The target is the delta subunit of ATP synthase from Lactobacillaceae, possibly just one domain of it. The site is a helical surface with a mix of hydrophobic, polar and charged side chains, and the design is a 71-residue minibinder.

Target sequence: MLDKITFAKRYSKALFEVLEEQNQVEDGYEELLSIKKVFDDNPGLGQALTDVSFPEDKKESLIKPLIDHSQVECIKNLLKVLLGSNNIDELTMIVEEFEHDYDEKNKIVHADAISVVPLSDEQKESLTKTFKDRVGANKVILNNKVDQSLIGGVVLKSSNVIYDGSIKTKIAQVKKLLLS

Starting binder: NNVSKAMRNKIKKFAKFLYRIWAPNGDYEEILGFLKKFYGKLGVPKSVYVAIFRKELEKYEAEQAAEEENN

Modelled complex:
Amino acid sequence: MLDKITFAKRYSKALFEVLEEQNQVEDGYEELLSIKKVFDDNPGLGQALTDVSFPEDKKESLIKPLIDHSQVECIKNLLKVLLGSNNIDELTMIVEEFEHDYDEKNKIVHADAISVVPLSDEQKESLTKTFKDRVGANKVILNNKVDQSLIGGVVLKSSNVIYDGSIKTKIAQVKKLLLS
Amino acid sequence: NNVSKAMRNKIKKFAKFLYRIWAPNGDYEEILGFLKKFYGKLGVPKSVYVAIFRKELEKYEAEQAAEEENN
């Protein structure tokens, strides 16, 4: 577990340094997400590419379309290195570490908006702007989750901040006013 | 050597990526091994990818020296 995280952090750092120098961070990120999705949708692919009994010419044939499709040389090199070191199965964790590093660098905050009913697009946009201003983020990516056990209102949760606009919080605010 | 400018650029980018991964731990033999594995098999002469390996090492060391002066 710890060895895999250290491995992924080293690759994420290397990816970031090269992509930044070439002004390709956004393009590289999009390709990393696309490649991760291919592996997520095809679990046997990572297994076959890391299986020592699987012929090397077959492994090269399986990975070649991904390499040839890529428009970013750094991503091609990542795939070559992972295949050549028999670590292609670490790709998912490398992409996850890159996402984390990308978000930190660009002040992007992911938040869950927990509400009694699904939020409209207008409500999501308004909430996003309010939360963005409060946390000093450049961008907020909102996932709406429904929890019918809430009496009403919206709870925002992220890794760094909780904003509770639920009825439970509003009741606490009324109690505070009555005691003052 | 009849290696195109485009191919030389690809080898330089690959070497740069490898240095970011393995040079912090002193794994320079891995870097040269991967250049041989991927470009030697394509018929790129050893003299070409070794020269690129050495030139990229000089760039990497210069970057590390500059970072030490700023810290």
């Amino acid at each position: 577990m710890l060895d895999k995280i250290t491995f992924a952090k080293r690759y994420s750092k290397a990816l970031f340094e090269v992509l930044e120098e070439q002004n390709q961070v956004e393009d590289g990120y999009e390709e990393l997400l696309s490649i991760k999705k291919v592996f997520d949708d095809n679990p046997g692919l990572g297994q076959a590419l890391t299986d020592v009994s699987f012929p090397e010419d077959k492994k090269e044939s399986l990975i070649k379309p991904l390499i040839d499709h890529s428009q970013v040389e750094c991503i091609k090199n990542l795939l070559k290195v992972l295949l050549g070191s028999n670590n292609i199965d670490e790709l998912t964790m490398i992409v996850e570490e890159f996402e984390h590093d990308y978000d930190e660098k660009n002040k992007i905050v992911h938040a869950d908006a927990i509400s009694v009913v699904p939020l409209s697009d207008e409500q999501k946009e308004s909430l996003t702007k309010t939360f963005k201003d409060r946390v000093g983020a450049n961008k907020v990516i909102l996932n709406n989750k429904v929890d019918q056990s809430l009496i009403g209102g919206v709870v925002l949760k992220s890794s760094n901040v909780i904003y509770d606009g639920s009825i439970k919080t509003k009741i606490a605010q009324v109690k505070k006013l009555l005691l003052s | 050597n009849n290696v195109s400018k485009a191919m030389r650029n690809k080898i330089k980018k690959f070497a740069k990526f490898l240095y970011r991964i393995w040079a912090p731990n002193g794994d320079y033999e891995e870097i040269l091994g991967f250049l041989k594995k991927f470009y030697g098999k394509l018929g790129v002469p050893k003299s070409v990818y070794v020269a690129i390996f050495r030139k990229e090492l000089e760039k990497y060391e210069a970057e590390q020296a500059a970072e030490e002066e700023n810290n």

All structures and outcomes here are computed predictions, untested by experiment. Each variant is compared with the reference, meaning the best design so far.

With I21Q, N25Y and F34M together, binding is expected to decrease relative to the start. The first two substitutions sit in the binder's first helix and the third in its second. Neither design has a reliable pose on the target, so contacts cannot explain the difference.

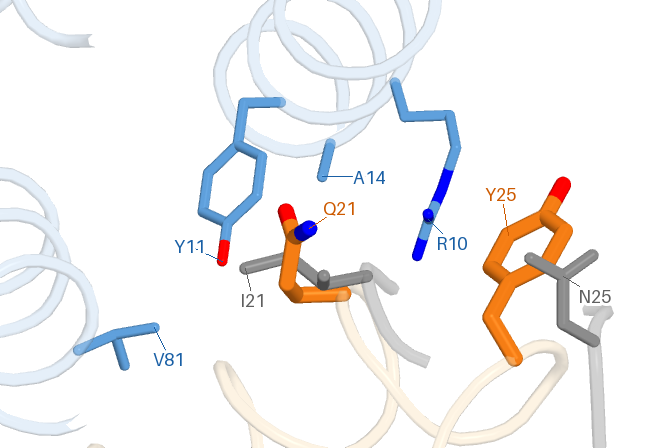
I21Q and N25Y near target Arg10, Tyr11, Ala14 and Val81, with old side chains in gray, new ones in orange and target residues in blue. Only one of the repeated predictions is pictured each time, with dashes for its possible hydrogen bonds; the text counts only contacts that most of the models share.

The F14E variant is predicted to leave the binder less able to bind. It trades an aromatic ring in the first helix for a negative charge, again without a trustworthy pose to interpret. The start remains the reference.

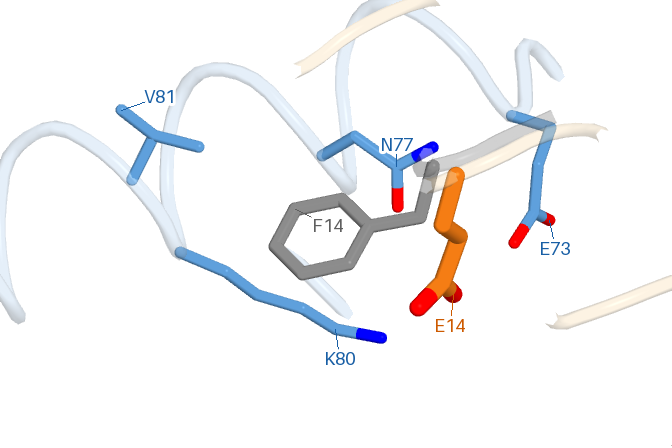
F14E with target Glu73, Asn77, Lys80 and Val81.

With K13I, the modelled binder holds the target far more firmly. It now settles into a definite pose, with Ile13 of its first helix against target Gln22, Glu73 and Cys74. A compact hydrophobic side chain may fit this spot better than a long, charged lysine, despite the nearby glutamate. This variant becomes the reference.

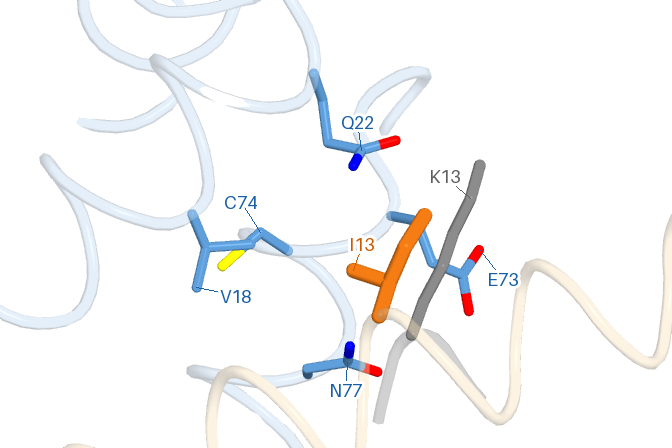
K13I with target Val18, Gln22, Glu73, Cys74 and Asn77.

Applied together, F14S, R20D and Y39R are predicted to be highly detrimental, and the pose becomes uncertain. In the reference, binder Phe14 rests on target Asn77 and Val81, while binder Arg20 lies against target Ala14 and forms a salt bridge with Glu17. Binder Tyr39, in the second helix, only grazes the surface. Serine could lose packing and aspartate could repel Glu17, but their effects cannot be separated.

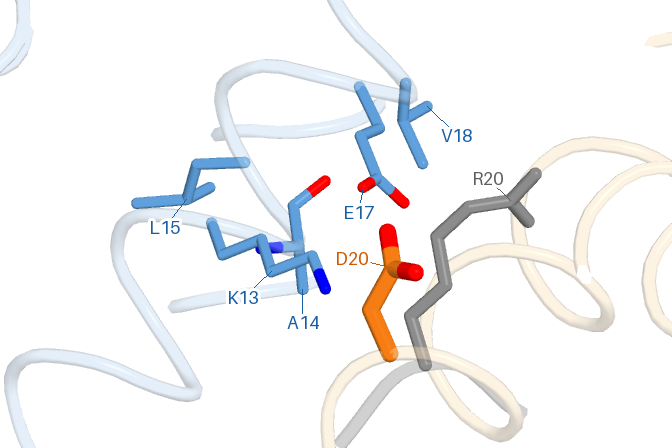
R20D laid onto the earlier design's pose, near target Ala14, Glu17 and Val18.

Once I13V, F17Y and I21V are made, binding is expected to fall sharply, with no dependable pose left. Binder Phe17 normally nestles among target Tyr11, Ala14, Leu15, Cys74, Asn77, Leu78 and Val81, a mostly hydrophobic pocket where a tyrosine hydroxyl may be costly to bury. The valines also shorten binder Ile13 and Ile21, the latter touching target Tyr11 and Val81, so the blame may be shared.

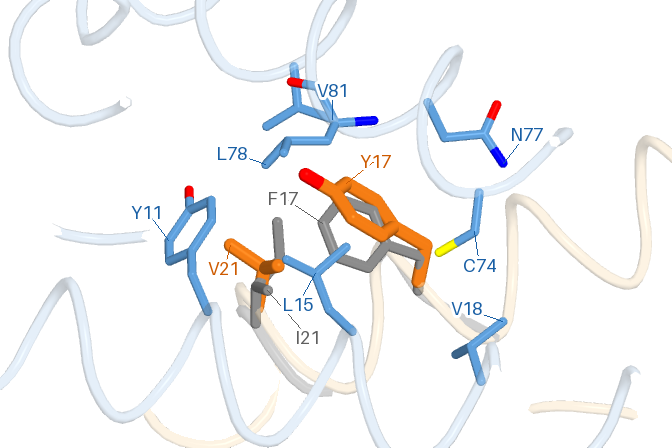
F17Y and I21V laid onto the earlier design's pose, with target Tyr11, Leu15, Leu78 and Val81.

The F14M variant is predicted to leave the binder about as able to bind. Methionine keeps the contacts with target Asn77 and Val81 and adds Lys80, while binder Ile21 loses its backbone hydrogen bond to target Arg10 and its contact with Val81. A ring seems optional here, and the reference stays.

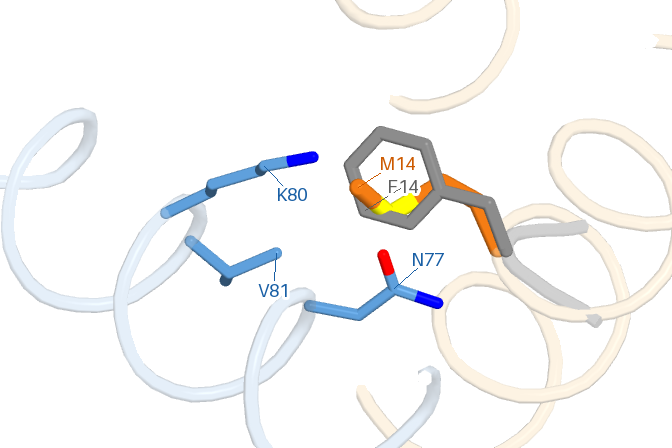
F14M with target Asn77, Lys80 and Val81.

With R20G, the modelled binder holds the target less firmly. Glycine gives up the salt bridge to target Glu17 and only brushes Arg10 and Ala14, and binder Ile13 and Ile21 lose contacts too. The missing charge pair is a likely cause, perhaps compounded by glycine's tendency to loosen a helix.

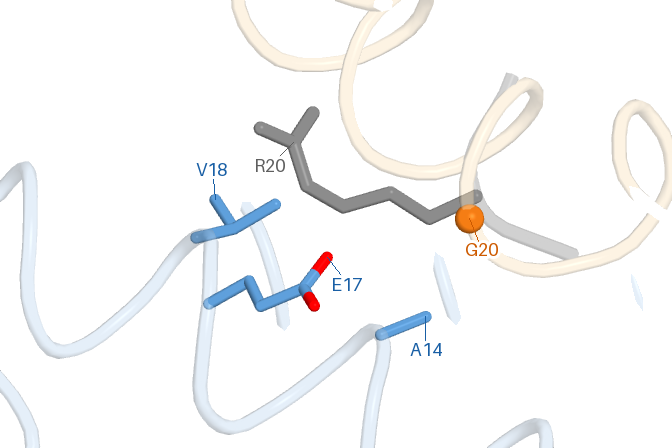
R20G with target Ala14, Glu17 and Val18.

Applied together, I21V, F34Y and F38P are predicted to be roughly neutral. Binder Phe34 had covered target Val81 and Gly84, and binder Phe38 had leaned on target Lys80, but neither replacement keeps a lasting contact. Meanwhile, binder Val21 meets target Tyr11 and Ala14, and binder Asn25 gains a hydrogen bond to target Arg10. Gains along the first helix may offset losses along the second. The substitutions are not kept.

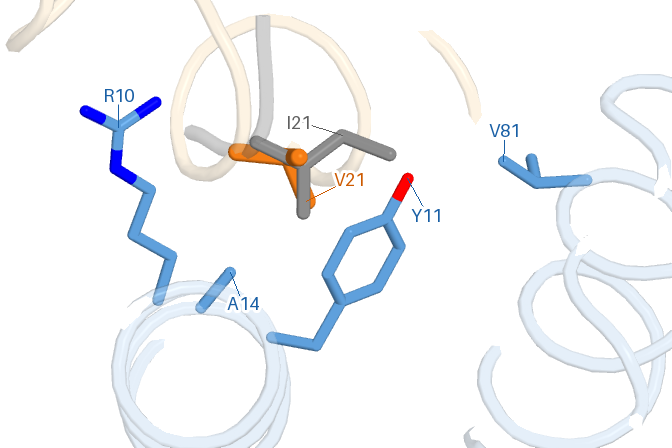
I21V with target Arg10, Tyr11, Ala14 and Val81.

Once N9T, F34L and K37H are introduced, binding is expected to drop steeply, and the binder can no longer be placed reliably. In the reference, binder Asn9 makes no stable contact, Lys37 skims target Gly84, and Phe34 sits on target Val81 and Gly84. Since the previous variant lost the Phe34 contacts without an overall penalty, the contacts do not readily explain this drop.

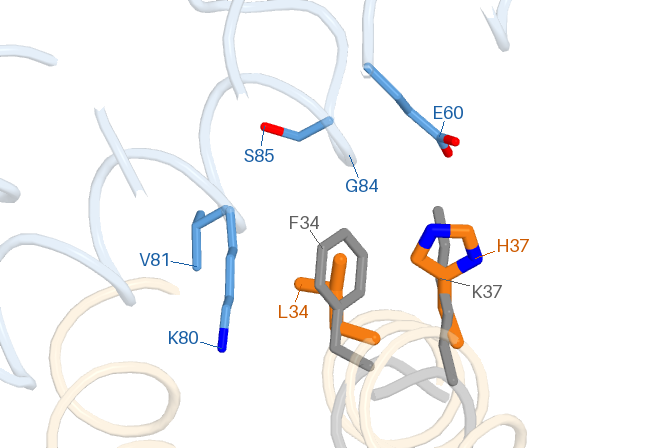
F34L and K37H with target Glu60, Lys80, Val81, Gly84 and Ser85.

The N25D variant is predicted to leave the binder better able to bind. Asn25, in the binder's first helix, had made only glancing contact with target Arg10. Aspartate is nearly the same size but negatively charged, and it forms a salt bridge with that arginine, which probably explains the gain. Binder Pro24 also comes to rest on Arg10. N25D joins K13I in the reference.

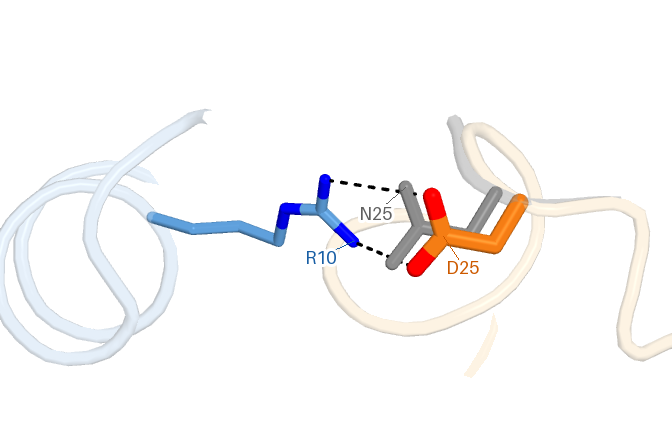
N25D with target Arg10.

With Y19I, W22F and F38D, the modelled binder holds the target more firmly. Binder position 19 has no persistent contact before or after, and Phe22 touches target Val81 as the tryptophan did. Binder Asp38 keeps the packing against target Lys80 and adds a salt bridge to it, while binder Lys37 pairs with target Glu60. Binder Ile21 shifts its packing from target Val81 to Arg10 and Ala14. Better charge pairing is a plausible reason, though no single substitution can take the credit. All three are carried forward.

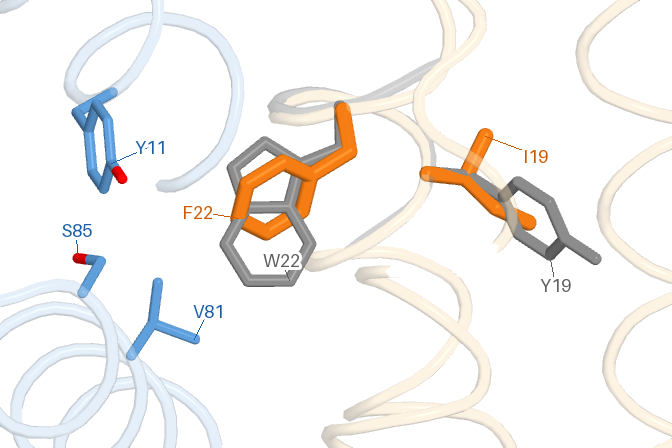
W22F and Y19I with target Tyr11, Val81 and Ser85.

Applied to this new reference, F14Q is predicted to be about neutral and is not kept. Glutamine stays against target Asn77 but lets go of Val81, suggesting that this position can accept an uncharged polar side chain.

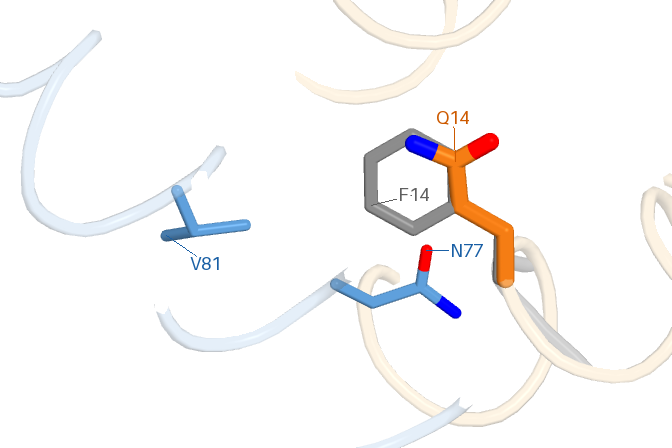
F14Q with target Asn77 and Val81.

Once F14M, I21L and Y39F are combined, binding is expected to stay about level. Binder Met14 again reaches target Lys80, Leu21 reproduces the isoleucine's contacts, and Phe39 gives up only a faint touch on target Glu73. Some packing by binder Lys16, Phe17 and Pro24 is lost, apparently at little net cost. The reference is unchanged.

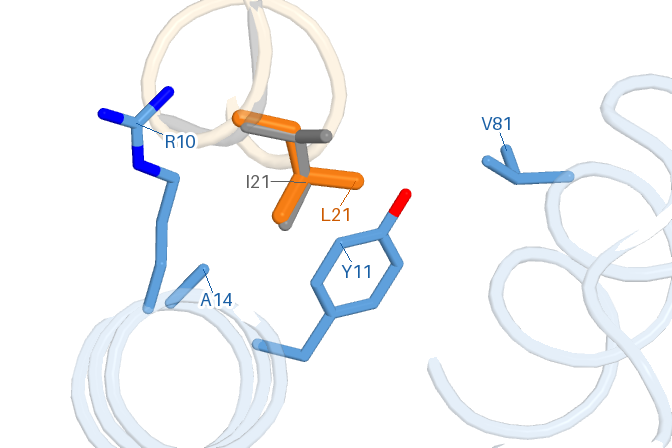
I21L with target Arg10, Tyr11, Ala14 and Val81.

The variant with F14M, F17L and D38F is predicted to leave the binder about as able to bind. Binder Leu17 stays in the hydrophobic pocket, though it no longer reaches target Tyr11 or Val81. Binder Phe38 loses the salt bridge but lies against target Lys80 and Val81, as does Met14. Extra packing, including binder Leu18 on target Val81, may make up the difference. These substitutions are not adopted.

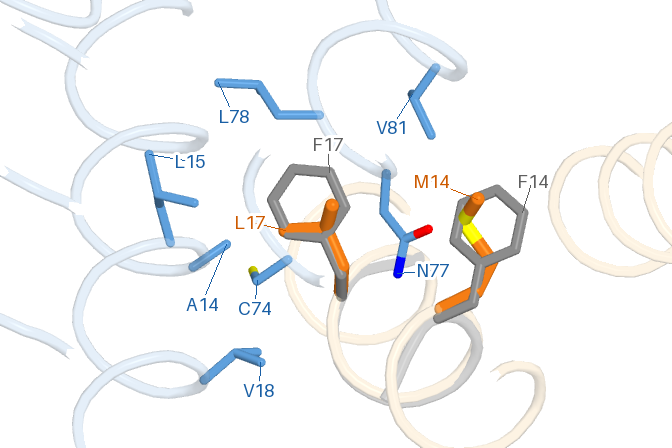
F17L and F14M with target Ala14, Leu15, Cys74, Asn77, Leu78 and Val81.

With I21F, the modelled binder holds the target far less firmly. The isoleucine had fitted against target Arg10, Tyr11 and Ala14, with a backbone hydrogen bond to Arg10. Phenylalanine keeps only Tyr11 and turns toward target Val81 and Leu82. Binder Phe17 also loses target Tyr11, and binder Pro24 loses target Arg10, but both losses were tolerated in the variant containing I21L. The likelier problem is that the ring is too bulky to sit where isoleucine does.

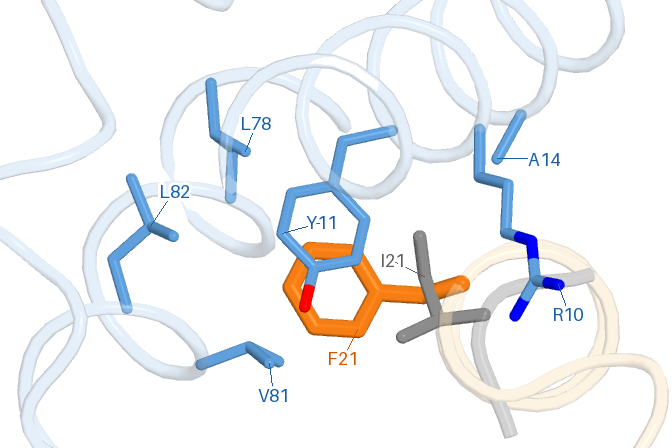
I21F with target Arg10, Tyr11, Ala14, Leu78, Val81 and Leu82.

The best design overall carries K13I, Y19I, W22F, N25D and F38D. It has a confidently modelled interface and is predicted to bind far better than the start.

Final binder: NNVSKAMRNKIKIFAKFLIRIFAPDGDYEEILGFLKKDYGKLGVPKSVYVAIFRKELEKYEAEQAAEEENN

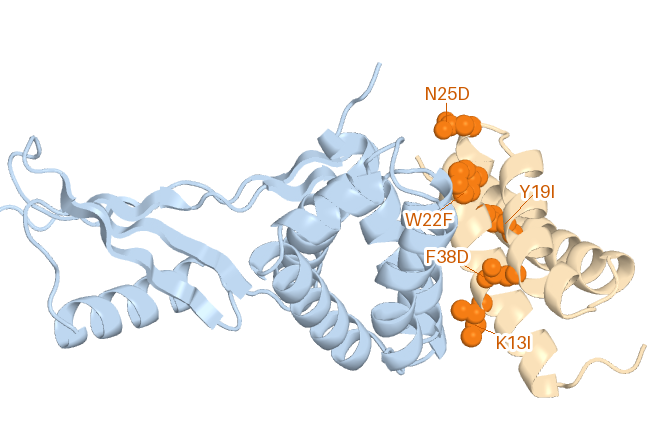
The final complex, with the target in pale blue, the binder in pale orange and side chains that differ from the start as orange spheres.

Against this target, the predictions favor a binder whose first helix presents a well-fitted hydrophobic face. That means isoleucine rather than lysine at position 13, beside target Gln22 and Glu73, and phenylalanine at 17, in the pocket around target Leu15 and Leu78, where leucine is also tolerated in one combination. Position 21 suits a medium-sized aliphatic side chain against target Tyr11 and Ala14. Position 14 is more forgiving, accepting phenylalanine, methionine or glutamine, and binder Phe22 and Phe34 round out the packing on target Val81.

Around that core, the predictions favor complementary charges, most clearly binder Arg20 with target Glu17 and binder Asp25 with target Arg10. Binder Lys16, Lys37 and Asp38 pair with target Glu21, Glu60 and Lys80 respectively, though none is tested alone. The choices to avoid are lysine at 13, glycine at 20, phenylalanine at 21 and, judging from the starting design only, glutamate at 14. Tyrosine at 17 and aspartate at 20 are also suspect, but they appear only alongside other substitutions.